# Minibinder design against an SHSP domain-containing protein

Target, an SHSP domain-containing protein: MNYKYNIPVNIIENDSEYVLEFIVPKYKKENFTIEIEDNKITVSYKSDIKQSEETNPKYLLNSYQVIDFVKKYKLPKDVNIETFNALFDQGILKIKLPKSDKKSSLQIKIK

Starting binder: GEEEGLGWGVEDDDAQNAIYVNENIKRIDRLLNKPEVSEKDRREVRRILREILKRLKSPRILRFFLRDSSKKAVAAFDELLAQ

All structures and binding effects here, however plausible, are computed rather than measured.

## Mutant 1

Glu51Ser changes a binder helix 2 residue with no steady contact, and Asp68Asn a loop residue touching target Ile49. According to the structural model, the pair decreases binding. No reliable pose emerges, neither change is isolated, and the starting design remains the current lead.

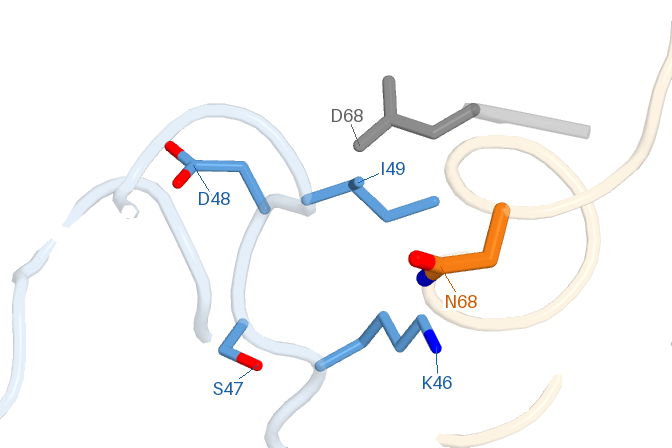
Asp68Asn overlaid on the earlier pose near target Ile49, with the old side chain gray, the new orange and target residues blue. Dashes in these pictures mark polar contacts in a single prediction; some don't hold up in repeat predictions, and the text doesn't count them.

## Mutant 2

Phe65Trp enlarges a helix 3 ring resting on target Lys46 and Val70. In its presence, predicted binding appears enhanced, making this the current lead. Trp65 keeps both contacts, reaches target Phe69 and hydrogen-bonds to target Ser44. Indole's larger surface and NH donor probably outweigh contacts lost at binder Trp8, Arg60 and Phe64.

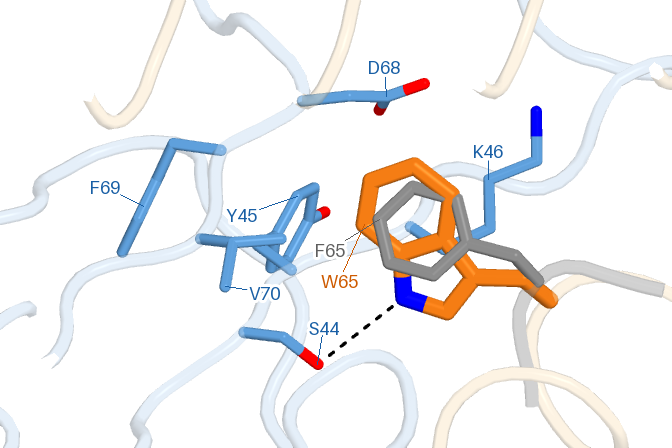
Phe65Trp among target Ser44, Lys46, Phe69 and Val70.

## Mutant 3

Ser58Asn alters a loop residue hydrogen-bonded to target Glu35. Predicted affinity goes down. The pose is uncertain, but the longer amide may fit poorly where a small hydroxyl meets the carboxylate.

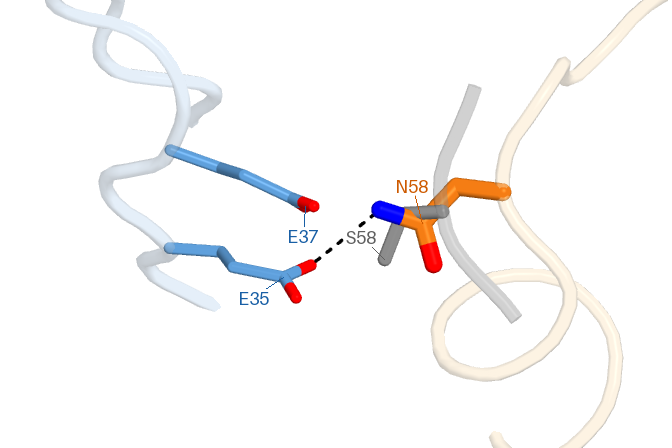
Ser58Asn beside target Glu35 and Glu37.

## Mutant 4

Phe64Arg replaces a helix 3 ring lying against target Asn31. The computed consequence is greatly weakened binding. No dependable pose results; a flexible, charged chain may be a poor substitute for a flat ring near target Lys46.

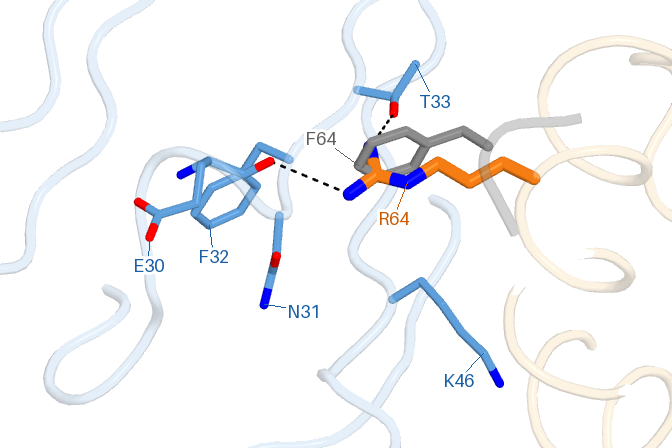
Phe64Arg near target Asn31, Thr33 and Lys46.

## Mutant 5

Trp8Tyr shrinks a loop residue nestled against target Ile11, Tyr18, Tyr73, Leu75, Pro76 and Leu97. Asn22Glu, in helix 1, replaces an amide hydrogen-bonded to target Lys46 and Asp68. Modelled binding afterward is far weaker, with no trustworthy pose. Poorer coverage of the hydrophobic patch or repulsion from target Asp68 could contribute.

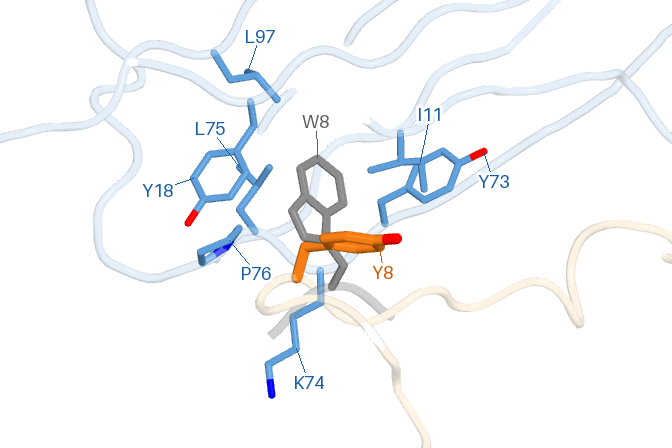
Trp8Tyr among target Ile11, Tyr18, Tyr73 and Leu97.

## Mutant 6

Trp8Tyr, at the same hydrophobic patch, now accompanies Asp68Asn, at the binder's contact with target Ile49. According to the structural model, these changes sharply decrease binding. Placement is unreliable. Lost tryptophan packing is a plausible cause, though neither change is tested alone.

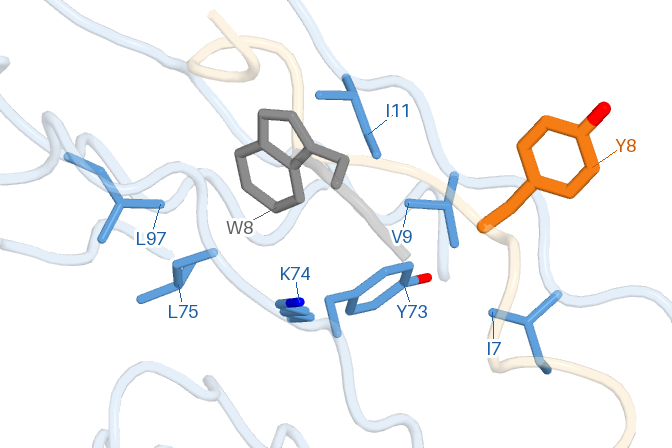
Trp8Tyr overlaid on the earlier pose near target Ile11, Tyr73 and Leu75.

## Mutant 7

Gln16Val changes a loop residue lacking steady target contact. With it, predicted binding appears enhanced, and it joins Trp65 in the current lead. Val16 has no steady contact either, but binder Phe64 now touches target Lys46, and Trp65 touches target Asp68. The branched side chain may help indirectly by restricting the loop.

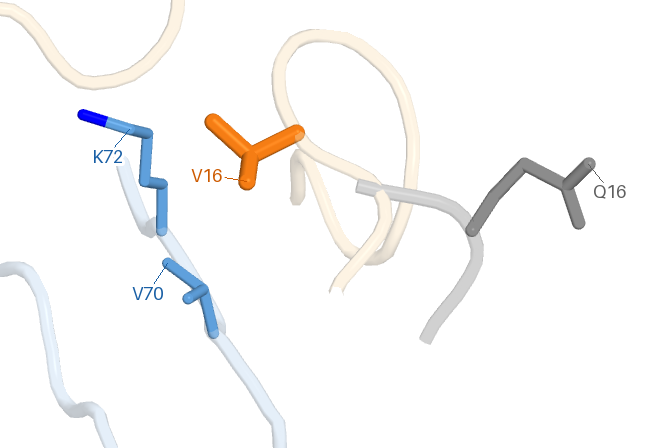
Gln16Val near target Val70 and Lys72, with the old binder overlaid on the new pose.

## Mutant 8

Arg67Trp replaces a helix 3 residue that hydrogen-bonds to target Asn31 and the backbone of target Lys46. Predicted affinity drops steeply. The complex cannot be placed confidently; a rigid indole probably cannot reproduce arginine's reach and multiple donors.

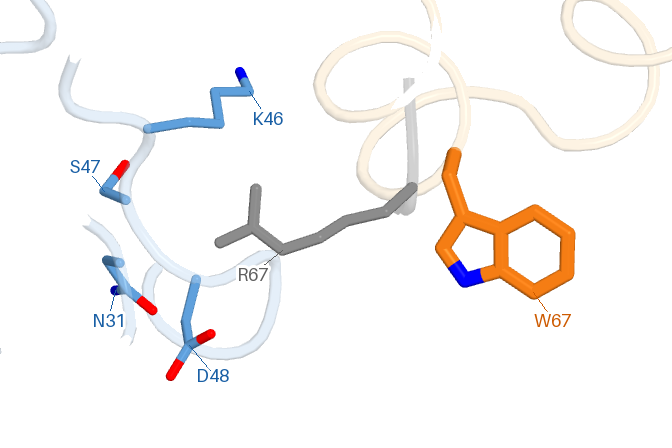
Arg67Trp beside target Asn31 and Lys46.

## Mutant 9

Leu56Phe changes a helix 2 residue that touches target Val70 and hydrogen-bonds through its backbone to target Lys72. Phe64Tyr adds a hydroxyl to the ring against target Asn31 and Lys46. The expected consequence is much weaker binding. Without a reliable pose, crowding at either site is only a guess.

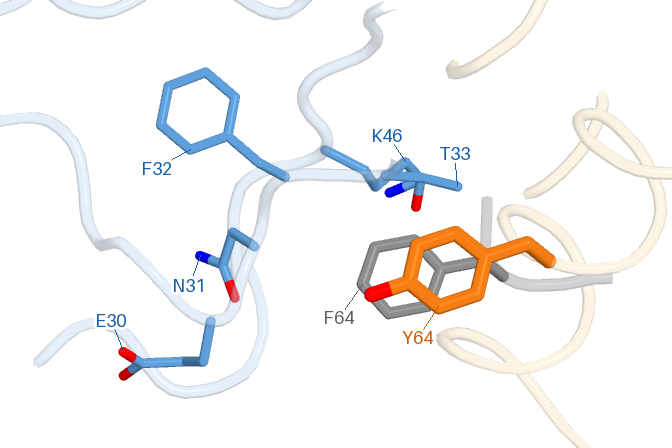
Phe64Tyr near target Asn31, Thr33 and Lys46.

## Mutant 10

Glu11Tyr replaces a loop residue with a salt bridge to target Lys40, plus packing and backbone pairing with target Lys72. Arg67Ser shortens the donor to target Asn31 and Lys46. Computed binding afterward is far weaker. The pose is unresolved, but both changes plausibly remove useful polar contacts.

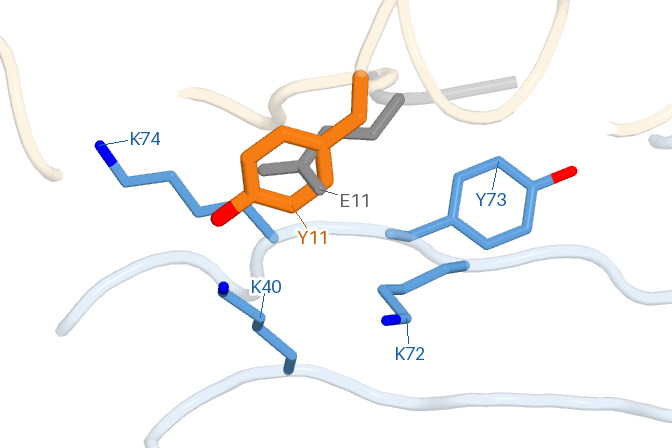
Glu11Tyr beside target Lys40 and Lys72.

## Mutant 11

Ala15Tyr enlarges a loop residue without steady contact, while Ile61His alters helix 3 where it meets target Thr33 and Thr42. According to the structural model, the pair greatly decreases binding. No convincing pose emerges. Polar histidine may pack poorly on the threonines, or tyrosine may disturb the loop.

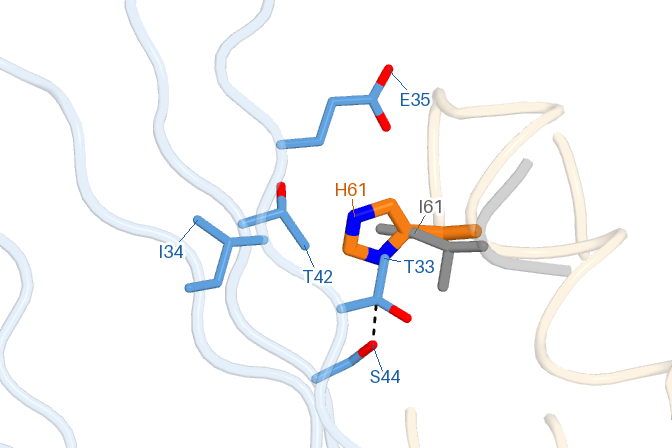
Ile61His near target Thr33, Thr42 and Ser44.

## Mutant 12

Gly9Met adds a side chain where the binder loop pairs with the backbone of target Lys74; Asn17Asp changes a loop residue without steady contact. With both, predicted binding appears enhanced, and they enter the current lead. Met9 only grazes target Lys72, Tyr73 and Lys74, without the backbone bond. Asp17 gains no steady partner, and binder Leu56 and Ile61 lose some packing, so the contacts do not explain the gain.

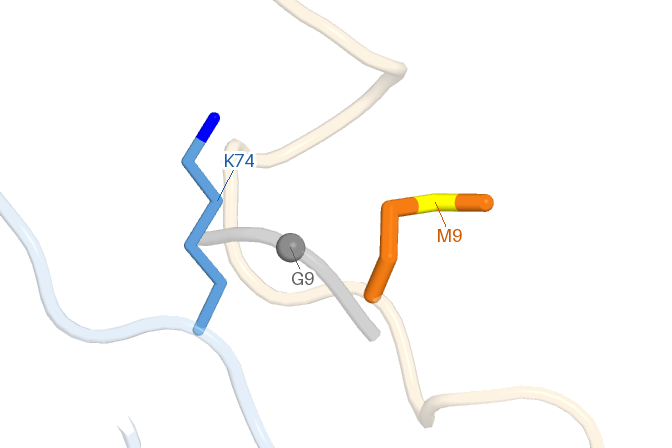
Gly9Met beside target Lys74.

## Mutant 13

Ile61Leu moves the branch in a side chain touching target Thr42 and Ser44. Predicted affinity goes down. Leu61 trades target Thr42 for Thr33, and binder Trp65 loses its hydrogen bond to target Ser44, suggesting that shape matters here beyond hydrophobicity.

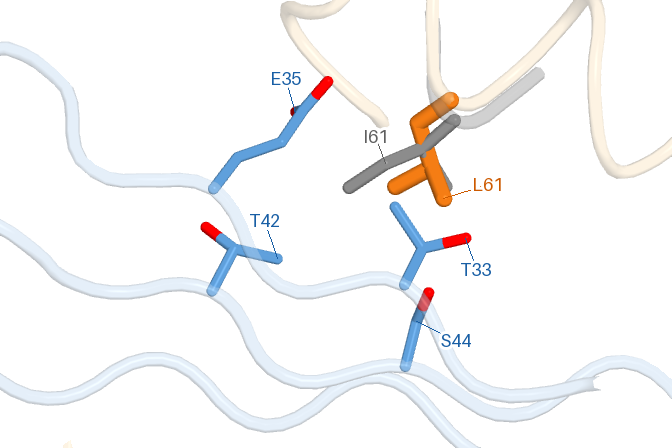
Ile61Leu among target Thr33, Thr42 and Ser44.

## Mutant 14

Lys57Arg changes a loop residue brushing target Lys72, and Phe64Ile removes the ring against target Asn31 and Lys46. The modelled consequence is greatly weakened binding. Arg57 sits near the like charge of target Lys72, while Ile64 meets target Thr33 instead. Binder Trp65 and Arg67 lose their hydrogen bonds, so repulsion and a reseated helix 3 may both contribute.

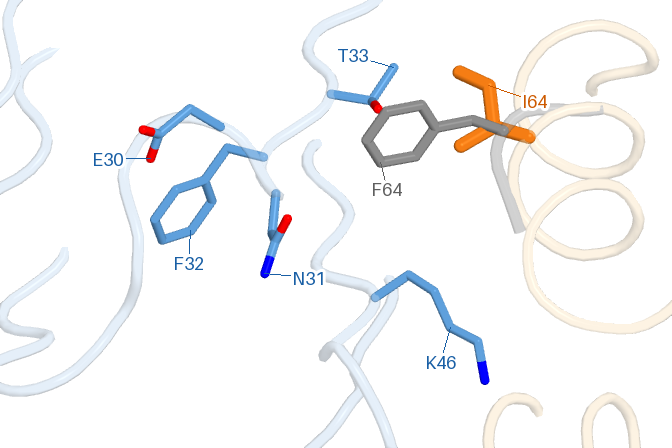
Phe64Ile near target Asn31, Thr33 and Lys46.

## Mutant 15

Ala18Met lengthens a helix 1 residue touching target Asp68; Arg60Tyr replaces a helix 3 residue skimming target Thr33, Ile34 and Glu35. Predicted binding afterward is far weaker. Met18 adds target Lys46 and Phe69, and Tyr60 rests on target Thr33 and Glu35. However, binder Phe64 loses its packing and Trp65 its hydrogen bond, suggesting that the new contacts displace more valuable ones.

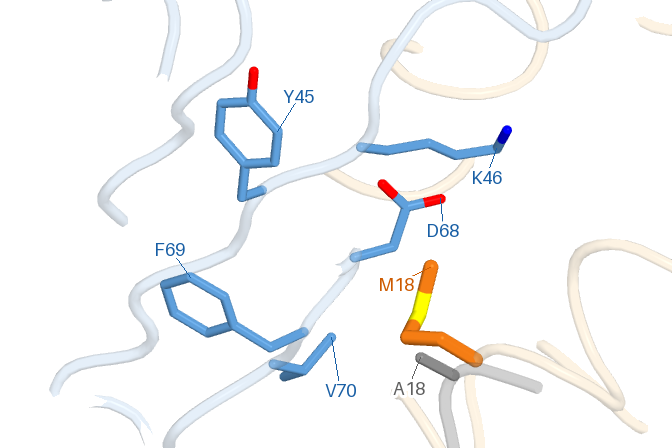
Ala18Met among target Lys46, Asp68 and Phe69.

## Mutant 16

Arg67Ser, now alone, shortens the residue hydrogen-bonded to target Asn31 and Lys46. According to the structural model, it sharply decreases binding. There is no dependable pose, but serine is probably too short to bridge these partners. This change could suffice to explain mutant 10.

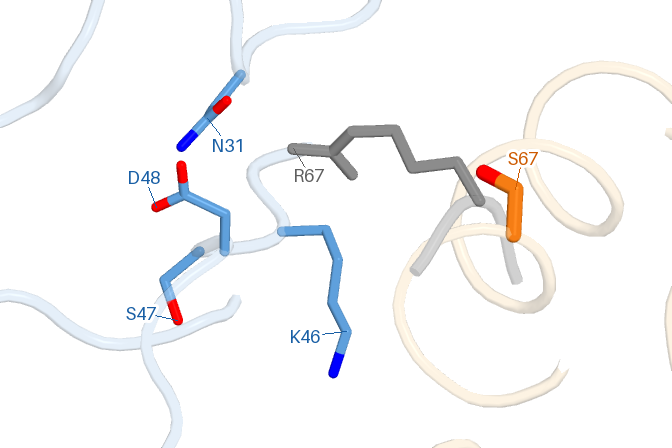
Arg67Ser beside target Asn31 and Lys46.

## Mutant 17

Gly7Asp adds charge to a loop position grazing target Lys74, and Trp8Tyr shrinks the ring on the target's hydrophobic patch. With both, predicted binding appears enhanced, giving a new current lead. Asp7 forms a salt bridge with target Lys77, whose backbone pairs with binder Leu6. Tyr8 only brushes target Lys74 and Pro76, while binder Met9 occupies the patch.

The loop apparently slides by one residue, with binder Val10 and Asp12 now pairing with target Lys74 and Lys72. Mutants 5 and 6 have no Met9 to fill in, which may explain their different outcome, although Tyr8's own contribution is never isolated.

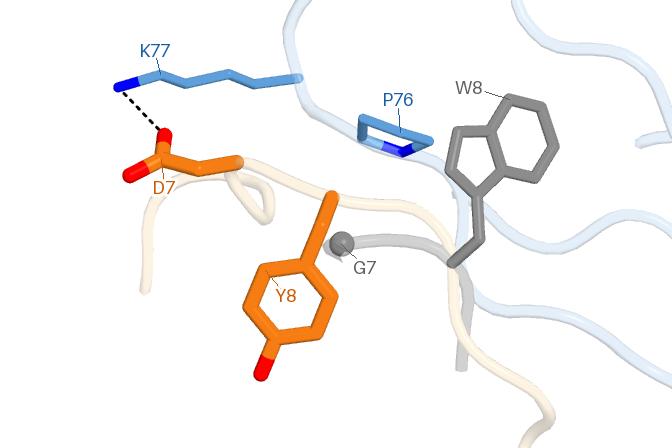
Gly7Asp and Trp8Tyr near target Pro76 and Lys77, with the old binder overlaid on the new pose.

## What the predictions favor

Mutant 17 is the best overall, with predicted binding far stronger than the starting design's. It carries Gly7Asp, Trp8Tyr, Gly9Met, Gln16Val, Asn17Asp and Phe65Trp.

Final binder: GEEEGLDYMVEDDDAVDAIYVNENIKRIDRLLNKPEVSEKDRREVRRILREILKRLKSPRILRFWLRDSSKKAVAAFDELLAQ

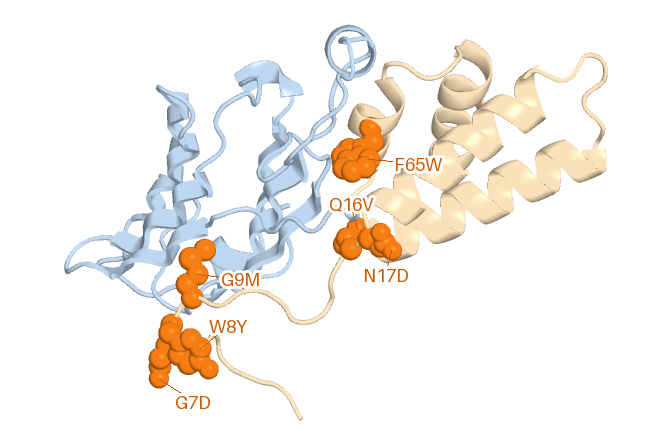
The final complex, with the target pale blue, the binder pale orange and side chains differing from the start as orange spheres.

The predictions favor an extended binder loop that pairs with the target backbone and places a hydrophobic side chain, here Met9, against target Ile11, Tyr18, Leu20, Tyr73, Pro76 and Leu97. Acidic binder residues at 7, 11 and 12 complement target Lys77, Lys71 and Lys40, respectively.

On binder helix 3, they favor branched isoleucine at 61, phenylalanine at 64, tryptophan at 65 for packing and bonding to target Ser44, and arginine at 67 to bridge target Asn31 and Lys46. Small, polar Ser58 suits target Glu35, while binder Asn22 retains hydrogen bonds to target Lys46 and Asp68.

They disfavor replacing binder Ser58, Ile61, Phe64 or Arg67, and suggest avoiding an uncovered hydrophobic patch, extra positive charge near target lysines, and bulk that adds contacts at the expense of those helix 3 already makes.